# Designing a minibinder against FlgN

The target is the flagellar export chaperone FlgN from a Calditrichota bacterium.

Target sequence: MPQPHGLLHLLEQRVQLQEDLKSSLSKQQSLLVNNQMTEINEVVGEQLAILETIQEYENAWQQLLLSKFSPEELAMRPLPVTERFSLSETESMQAKRLQDQLKTILKVVAELRETNQLLMNRSLSFIRGLFRSIVDTADSGAVYRKDQKSKAANVLIDRTL

Starting binder: DKEAKKAAEKFNKFARKTGKQIDKLQADFDKAKKDKDPTKMDVDLRKNLKGLGDLTKDLLKGAEILQKLAQKLYEKALKKAKKKGDDDDDDDD

The two are predicted to dock like this:
């Protein structure tokens, strides 16, 4: 649980958490490209934990805003954050920089999410095709060759390990 | 044979359902991107990533089941071929 800290601390933590999420999604993309499916479960668990932590900091951010602004003021933009939080010029510039950083990272995260979904869909389609081929061969009772069966099983194992 | 066919049908239903859920997540995210509100984008992106993460874990469980089935089918096929070869009157004329 985050300590009740000032505006800049919450922004800094939110940016760091988004960077961590970006890094985890980049790792997932590399694993998907290399068909290293065993490691993806751990990386996805990491992302889910980061998302939980982001939600906690978002809640703290909303509480901080509610401590300084009424709900009516929060509905109206832009918010006079510098005046209400008594930010120095340096602090105001840092807050702006952090907000701009966050917006930039969010765009990259969205792109990584979309790419990772496309890679997952491709892997799912490949697995379904292999499974159909294996079942069709077993169902037909066709005379086999060891290398044919071994090749199909090895490809599937590589995709799932 | 019948066991393998039943398992294949179950996996295909699972994979098809999961694929539809992934497509829905993409459609929801595409709609959210059109809003261009950064605050709404952040919320929708996080919700979407959680959904995709949960579905990814489900897919990995399904892939494990498929791996076990593939190994079982491979071992059955080896046993069947060994039995046929032991007859010594195979069809290699």
């Amino acid at each position: 649980m985050p300590q009740p800290h000032g505006l800049l601390h919450l922004l800094e933590q939110r940016v760091q958490l988004q960077e961590d999420l970006k890094s985890s999604l980049s790792k997932q993309q590399s694993l998907l490209v290399n068909n290293q499916m065993t490691e993806i479960n751990e990386v996805v668990g990491e992302q889910l934990a980061i998302l939980e932590t982001i939600q906690e900091y978002e809640n703290a951010w909303q509480q901080l805003l509610l401590s300084k602004f009424s709900p009516e003021e929060l509905a109206m933009r832009p918010l006079p954050v510098t005046e209400r939080f008594s930010l120095s010029e340096t602090e105001s510039m840092q807050a702006k920089r952090l907000q701009d950083q966050l917006k930039t990272i969010l765009k990259v995260v969205a792109e990584l999410r979309e790419t990772n979904q496309l890679l997952m869909n491709r892997s799912l389609s490949f697995i379904r095709g292999l499974f159909r081929s294996i079942v069709d061969t077993a169902d037909s009772g066709a005379v086999y060759r060891k290398d044919q069966k071994s090749k199909a099983a090895n490809v599937l194992i590589d995709r799932t390990l | 044979d019948k066991e393998a066919k039943k398992a294949a049908e179950k996996f295909n239903k699972f994979a098809r359902k999961t694929g539809k859920q992934i497509d829905k997540l993409q459609a929801d995210f595409d709609k959210a991107k059109k809003d261009k509100d950064p605050t709404k984008m952040d919320v929708d992106l996080r919700k979407n990533l959680k959904g995709l993460g949960d579905l990814t874990k489900d897919l990995l469980k399904g892939a494990e089941i498929l791996q076990k089935l593939a190994q079982k089918l491979y071992e059955k096929a080896l046993k069947k071929a060994k039995k046929k070869g032991d007859d010594d009157d195979d069809d290699d004329d």

All structures and outcomes here are computed, with each effect inferred by comparing predicted interfaces rather than measured.

## The binder's two helices

Trial 1 puts arginine in place of the binder's Phe29, which rests against target Ala110 and Arg113, and aspartate in place of Gln71, which has no steady partner. Predicted affinity stands far below that of the parent sequence, and no reliable pose emerges. Arginine may be repelled by Arg113, though neither mutation is tested alone.

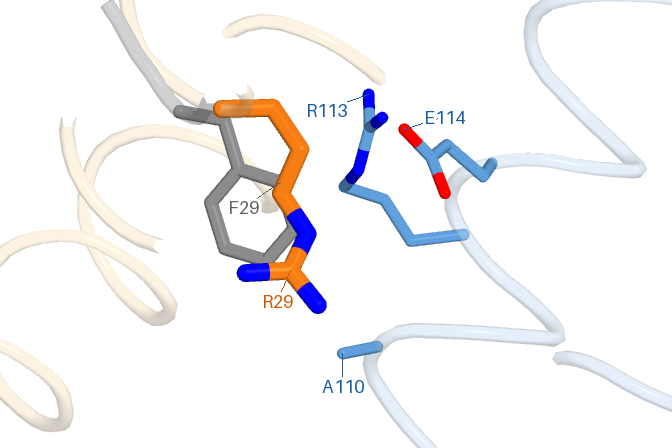
Arginine in place of Phe29 near target Ala110, Arg113 and Glu114, with the old side chain gray, the new one orange and target residues blue. Throughout, dashed lines are the polar contacts of just the one model drawn; the text goes by what most predictions agree on, which may be fewer bonds.

Trial 2 has glutamate in place of Gln26, phenylalanine in place of Leu45 and lysine in place of Leu73. The old residues meet, respectively, target Arg113, Glu114 and Gln117; Val109, Ala110 and Arg113; and Ile134. Predicted binding stays about the same, and the parent sequence is kept. The binder docks differently, with Glu26 reaching target Arg128, Phe45 Met120 and Lys73 Gly141, perhaps trading old contacts for comparable ones.

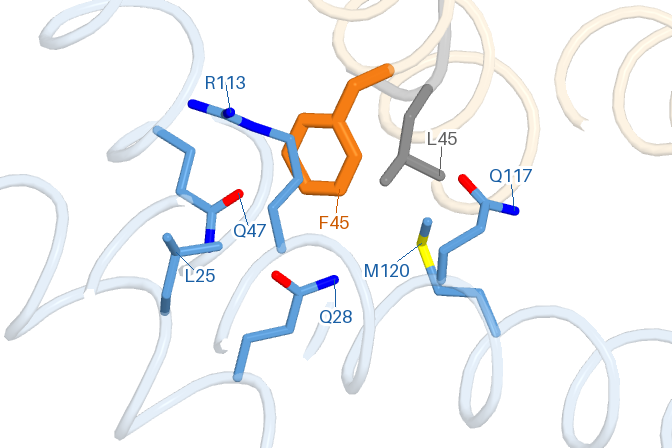
Phenylalanine in place of Leu45 near target Leu25, Arg113 and Met120, with the old binder overlaid on the new pose.

## The second helix and the loop before it

Trial 3 puts aspartate in place of Lys36, a loop residue without steady contacts, and glutamine in place of Thr56, which touches target Val44 and Met120. The variant is predicted to enhance affinity greatly and becomes the parent sequence. Gln56 keeps both contacts, adds target Ile40 and hydrogen-bonds to Gln28. Its longer reach is a plausible cause, although Asp36, still without a partner, could contribute.

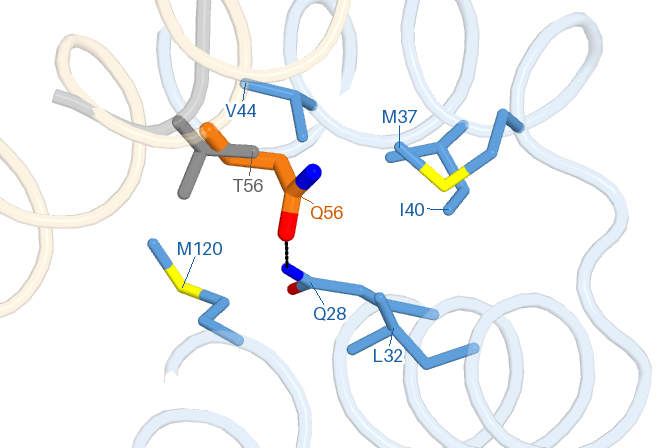
Glutamine in place of Thr56 among target Gln28, Ile40, Val44 and Met120.

Trial 4 has glutamate in place of Asp37, which forms a salt bridge with target Arg77, and methionine in place of Leu60, which touches target Met37 and Asn41. According to the model, the pair sharply decreases binding. The pose shifts, the bridge is lost and Met60 retains only Met37. Even conservative mutations can apparently upset the spacing.

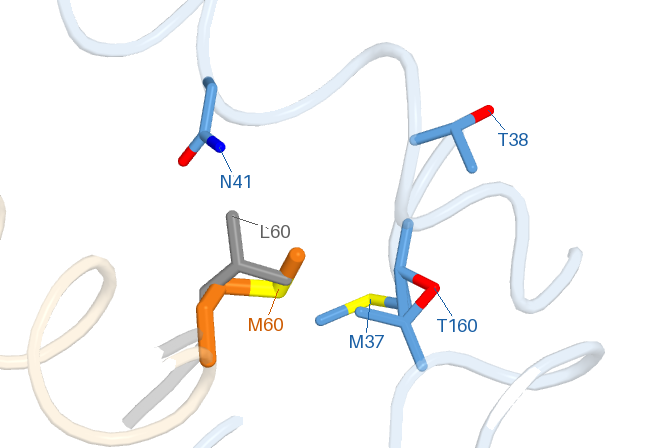
Methionine in place of Leu60 near target Met37 and Asn41.

Trial 5 puts methionine in place of Arg46, which lies along target Leu51 and Ile54 and hydrogen-bonds to Gln55, and lysine in place of Gln56, the partner of target Gln28. Per the model, recognition is probably badly impaired. Lys56 still bonds to Gln28, but Met46 loses Leu51 and Gln55 as the pose shifts. Methionine's lack of a polar tip may matter.

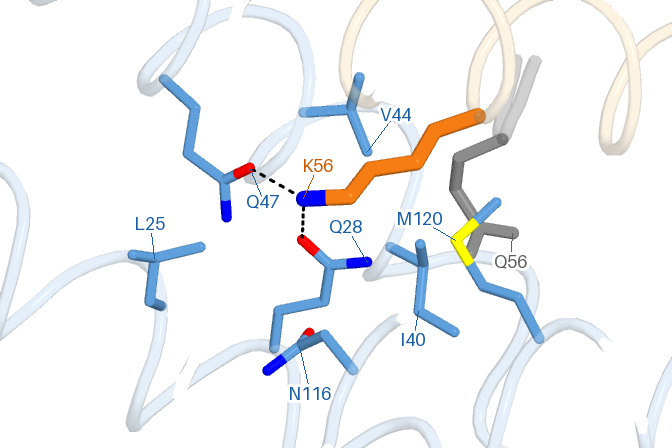
Lysine in place of Gln56 near target Gln28, Val44, Gln47 and Met120.

## The first helix and its neighbors

Trial 6 has histidine in place of Phe11, which lies against target Ile127 and Phe131, and valine in place of Ile22, which touches target Gln117. In simulations, the variant binds far less favorably than the parent sequence. The binder moves, and neither new residue holds a contact. Both probably offer too little nonpolar surface.

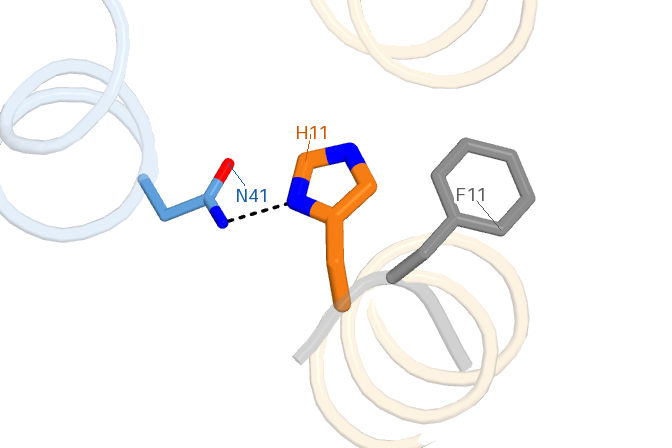
Histidine in place of Phe11 with target Asn41, the old binder overlaid on the new pose.

Trial 7 puts tyrosine in place of Phe29, glutamate in place of Asp37 and phenylalanine in place of Leu52. The old residues meet, respectively, target Ala110, Arg113 and Glu114; Arg77; and Arg113, Gln117 and Met120. Predicted affinity falls far below that of the parent sequence. With no dependable pose, contacts cannot explain why.

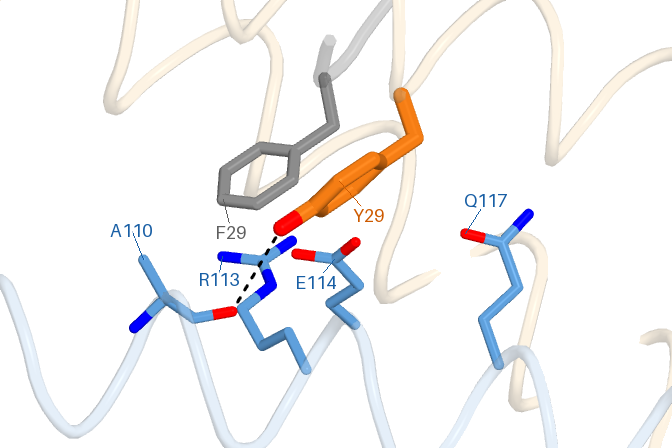
Tyrosine in place of Phe29 near target Ala110, Arg113 and Glu114.

## Polar contacts along the interface

Trial 8 has glutamate in place of Arg46, beside target Leu51, Ile54 and Gln55; tyrosine in place of Asn48, hydrogen-bonded to target Arg113; and alanine in place of Tyr74, now without a steady partner. Predicted binding goes down. In a different pose, Glu46 bonds to target Gln28 and Tyr48 to the Met120 backbone, apparently poor compensation for the original anchors.

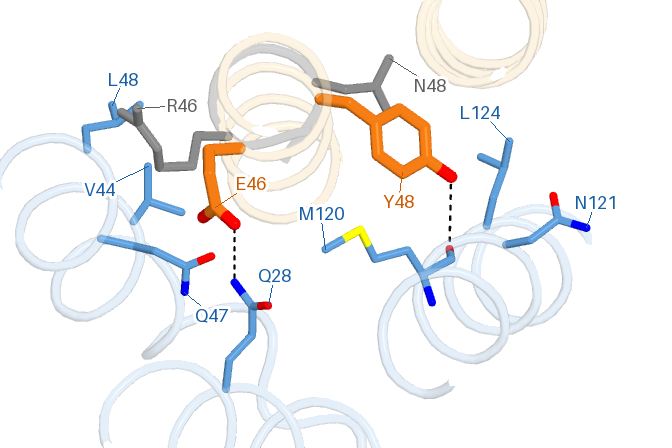
Glutamate in place of Arg46 and tyrosine in place of Asn48 near target Gln28, Gln47, Met120 and Leu124, with the old binder overlaid on the new pose.

Trial 9 puts glutamate in place of Ala15, which meets target Arg128 through contact and a backbone hydrogen bond, and aspartate in place of Lys33, salt-bridged to target Glu114. The variant is predicted to reduce affinity. Glu15 gains a bridge to Arg128 but loses the backbone bond, while Asp33 has no partner. An acid probably suits the neighborhood of Glu114 poorly.

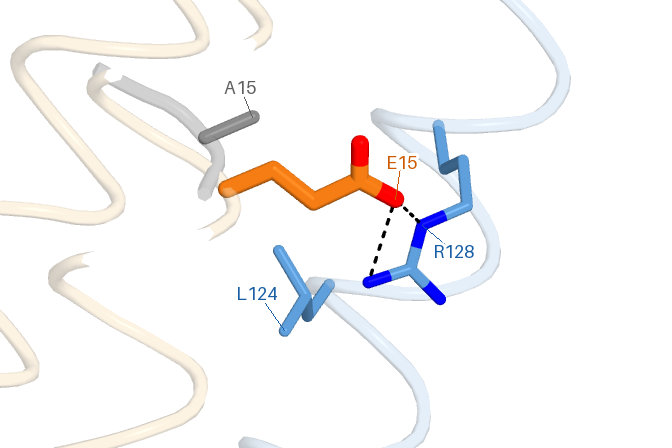
Glutamate in place of Ala15 beside target Leu124 and Arg128.

## Around target Met120

Trial 10 has phenylalanine in place of Leu59, which touches target Met120 and Leu124, and glycine in place of Ala81, which has no steady contact. According to the model, binding decreases sharply. Phe59 leaves Met120 and lies against target Ser123, Leu124 and Ile127. The ring may fit poorly, or glycine may weaken the helix.

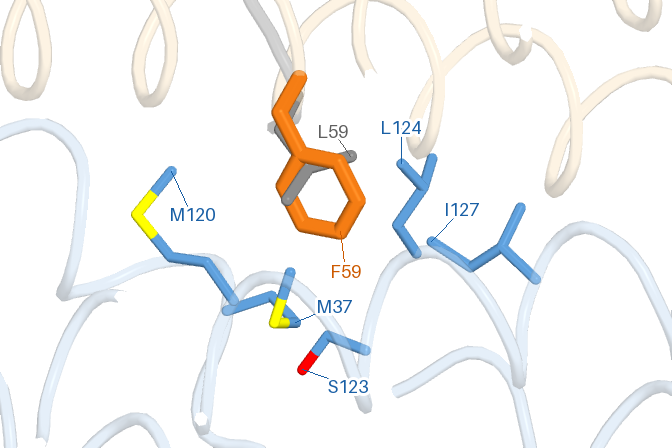
Phenylalanine in place of Leu59 near target Met120, Ser123, Leu124 and Ile127.

Trial 11 puts isoleucine in place of Ala32, glutamine in place of Leu52 and threonine in place of Leu66. Ala32 has no steady partner, Leu52 touches target Arg113, Gln117 and Met120, and Leu66 touches target Ile127 and Leu130. Per the model, recognition is probably enhanced, and this becomes the parent sequence. In a shifted pose, Gln52 hydrogen-bonds to Gln117 and the Arg113 backbone, Thr66 meets Leu130 and target Phe131, and Ile32 remains free. The amide may satisfy polar groups that leucine cannot, though its effect is not isolated.

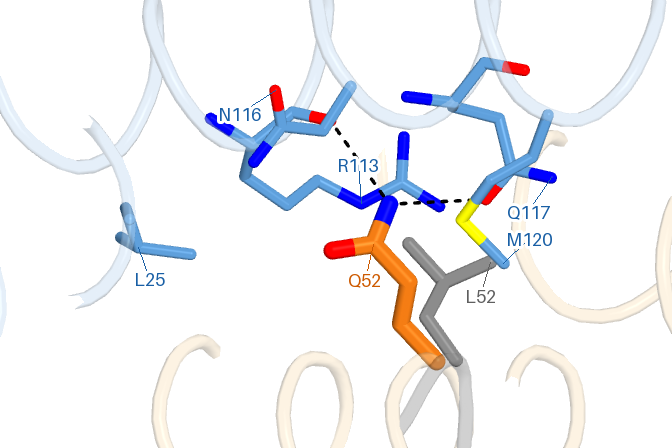
Glutamine in place of Leu52 among target Arg113, Gln117 and Met120.

## From target Arg14 and Glu58 to Asn121

Trial 12 has tyrosine in place of Phe11, against target Ile127, Arg128 and Phe131; glutamate in place of Asp37, bridged to target Arg77; and histidine in place of Arg46, now bridged to target Glu58. In simulations, the variant binds far less favorably and finds no reliable pose. Histidine probably lacks the reach and charge for that bridge, but Glu37 is also suspect, since every variant carrying it fares badly.

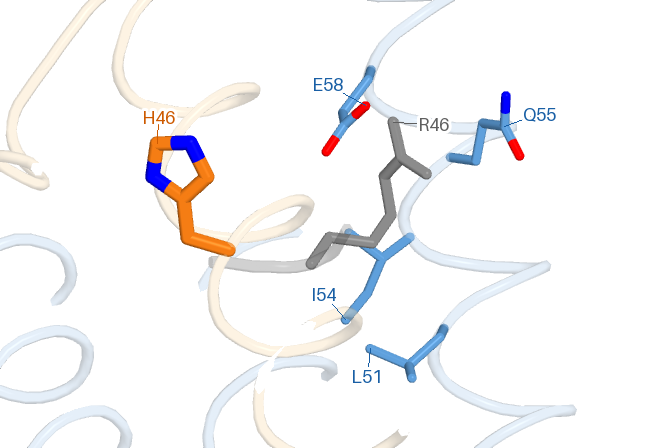
Histidine in place of Arg46 near target Leu51, Ile54, Gln55 and Glu58, with the variant overlaid on the earlier pose.

Trial 13 puts aspartate in place of Thr39, which grazes target Arg14, and tyrosine in place of Leu55, which touches target Met120. Predicted affinity stands above that of the parent sequence, so both mutations carry forward. Asp39 bridges target Arg14 and Arg77 and hydrogen-bonds to Trp61. Tyr55 lies over target Gln117 and Met120 and bonds to Asn121. Either charge pairing or the added ring and hydroxyl could explain the gain.

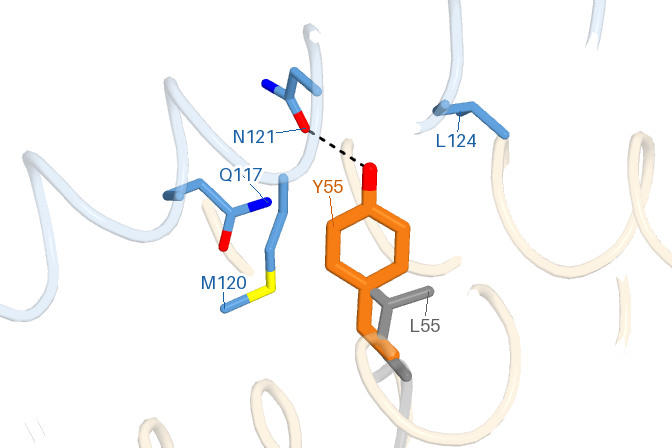
Tyrosine in place of Leu55 near target Gln117, Met120 and Asn121.

Trial 14 has histidine in place of Asp42, tyrosine in place of Leu49 and tryptophan in place of Gln52. Asp42 bridges target Arg14, Leu49 nestles among target Leu21, Leu25, Leu51 and Arg113, and Gln52 bonds to target Arg113 and Gln117. Predicted binding goes down. His42 bonds to target Gln18 and Glu58 but loses the bridge, Tyr49 loses Leu25, and Trp52 loses the Arg113 backbone bond. The added bulk may be what shifts the binder.

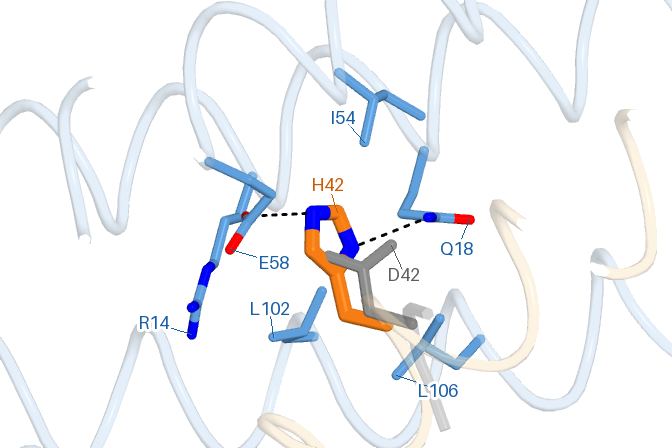
Histidine in place of Asp42 near target Arg14, Gln18 and Glu58.

Trial 15 puts arginine in place of Tyr55, the partner of target Gln117, Met120 and Asn121, and alanine in place of Gly62, which grazes target Ile127. The variant is predicted to be roughly affinity-neutral, and the parent sequence stays. Arg55 only brushes Met120, and Ala62 still grazes Ile127. Tyr55 may therefore be dispensable, unless alanine or rearranged first-helix contacts compensate.

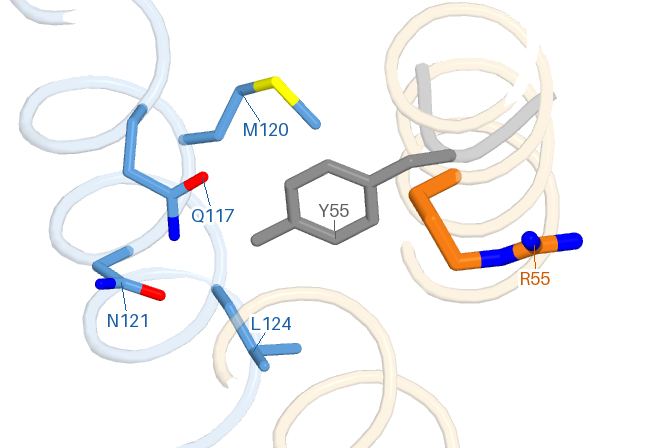
Arginine in place of Tyr55 near target Gln117, Met120 and Asn121.

## The whole interface

The best design comes from trial 13 and carries Ile32, Asp36, Asp39, Gln52, Tyr55, Gln56 and Thr66. It is predicted to bind far better than the starting binder, with a confidently modelled interface.

Final sequence: DKEAKKAAEKFNKFARKTGKQIDKLQADFDKIKKDDDPDKMDVDLRKNLKGQGDYQKDLLKGAEITQKLAQKLYEKALKKAKKKGDDDDDDDD

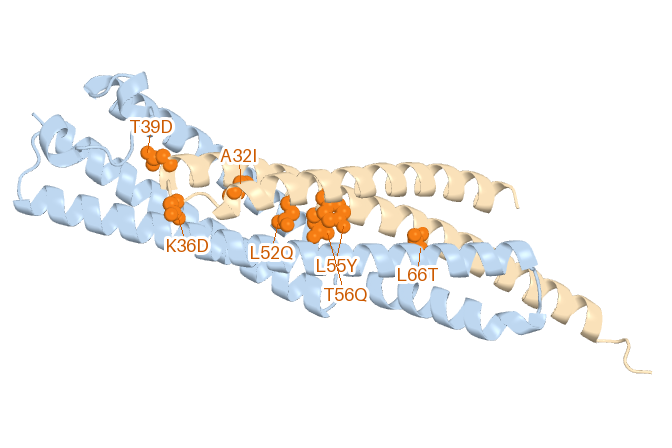
The final complex, with the target pale blue, the binder pale orange and side chains that differ from the start as orange spheres.

Because mutations come in groups, each positional preference is an inference. The predictions favor nonpolar binder residues at four sites: Phe11 on target Ile127 and Phe131, Phe29 on Ala110 and Arg113, Leu49 among Leu21, Leu25 and Leu51, and Leu59 on Met120 and Leu124. Between these, they favor glutamines at binder positions 52 and 56, which hydrogen-bond to target Gln117 and Gln28 while touching Met120.

They also favor matched charges: binder aspartates at 37, 39 and 42 facing target Arg14 and Arg77, Arg46 facing Glu58, and Lys33 facing Glu114. Binder position 55 seems more tolerant. The predictions argue against variants that replace these phenylalanines or charged residues, even conservatively, or that put aromatic rings at 49, 52 or 59.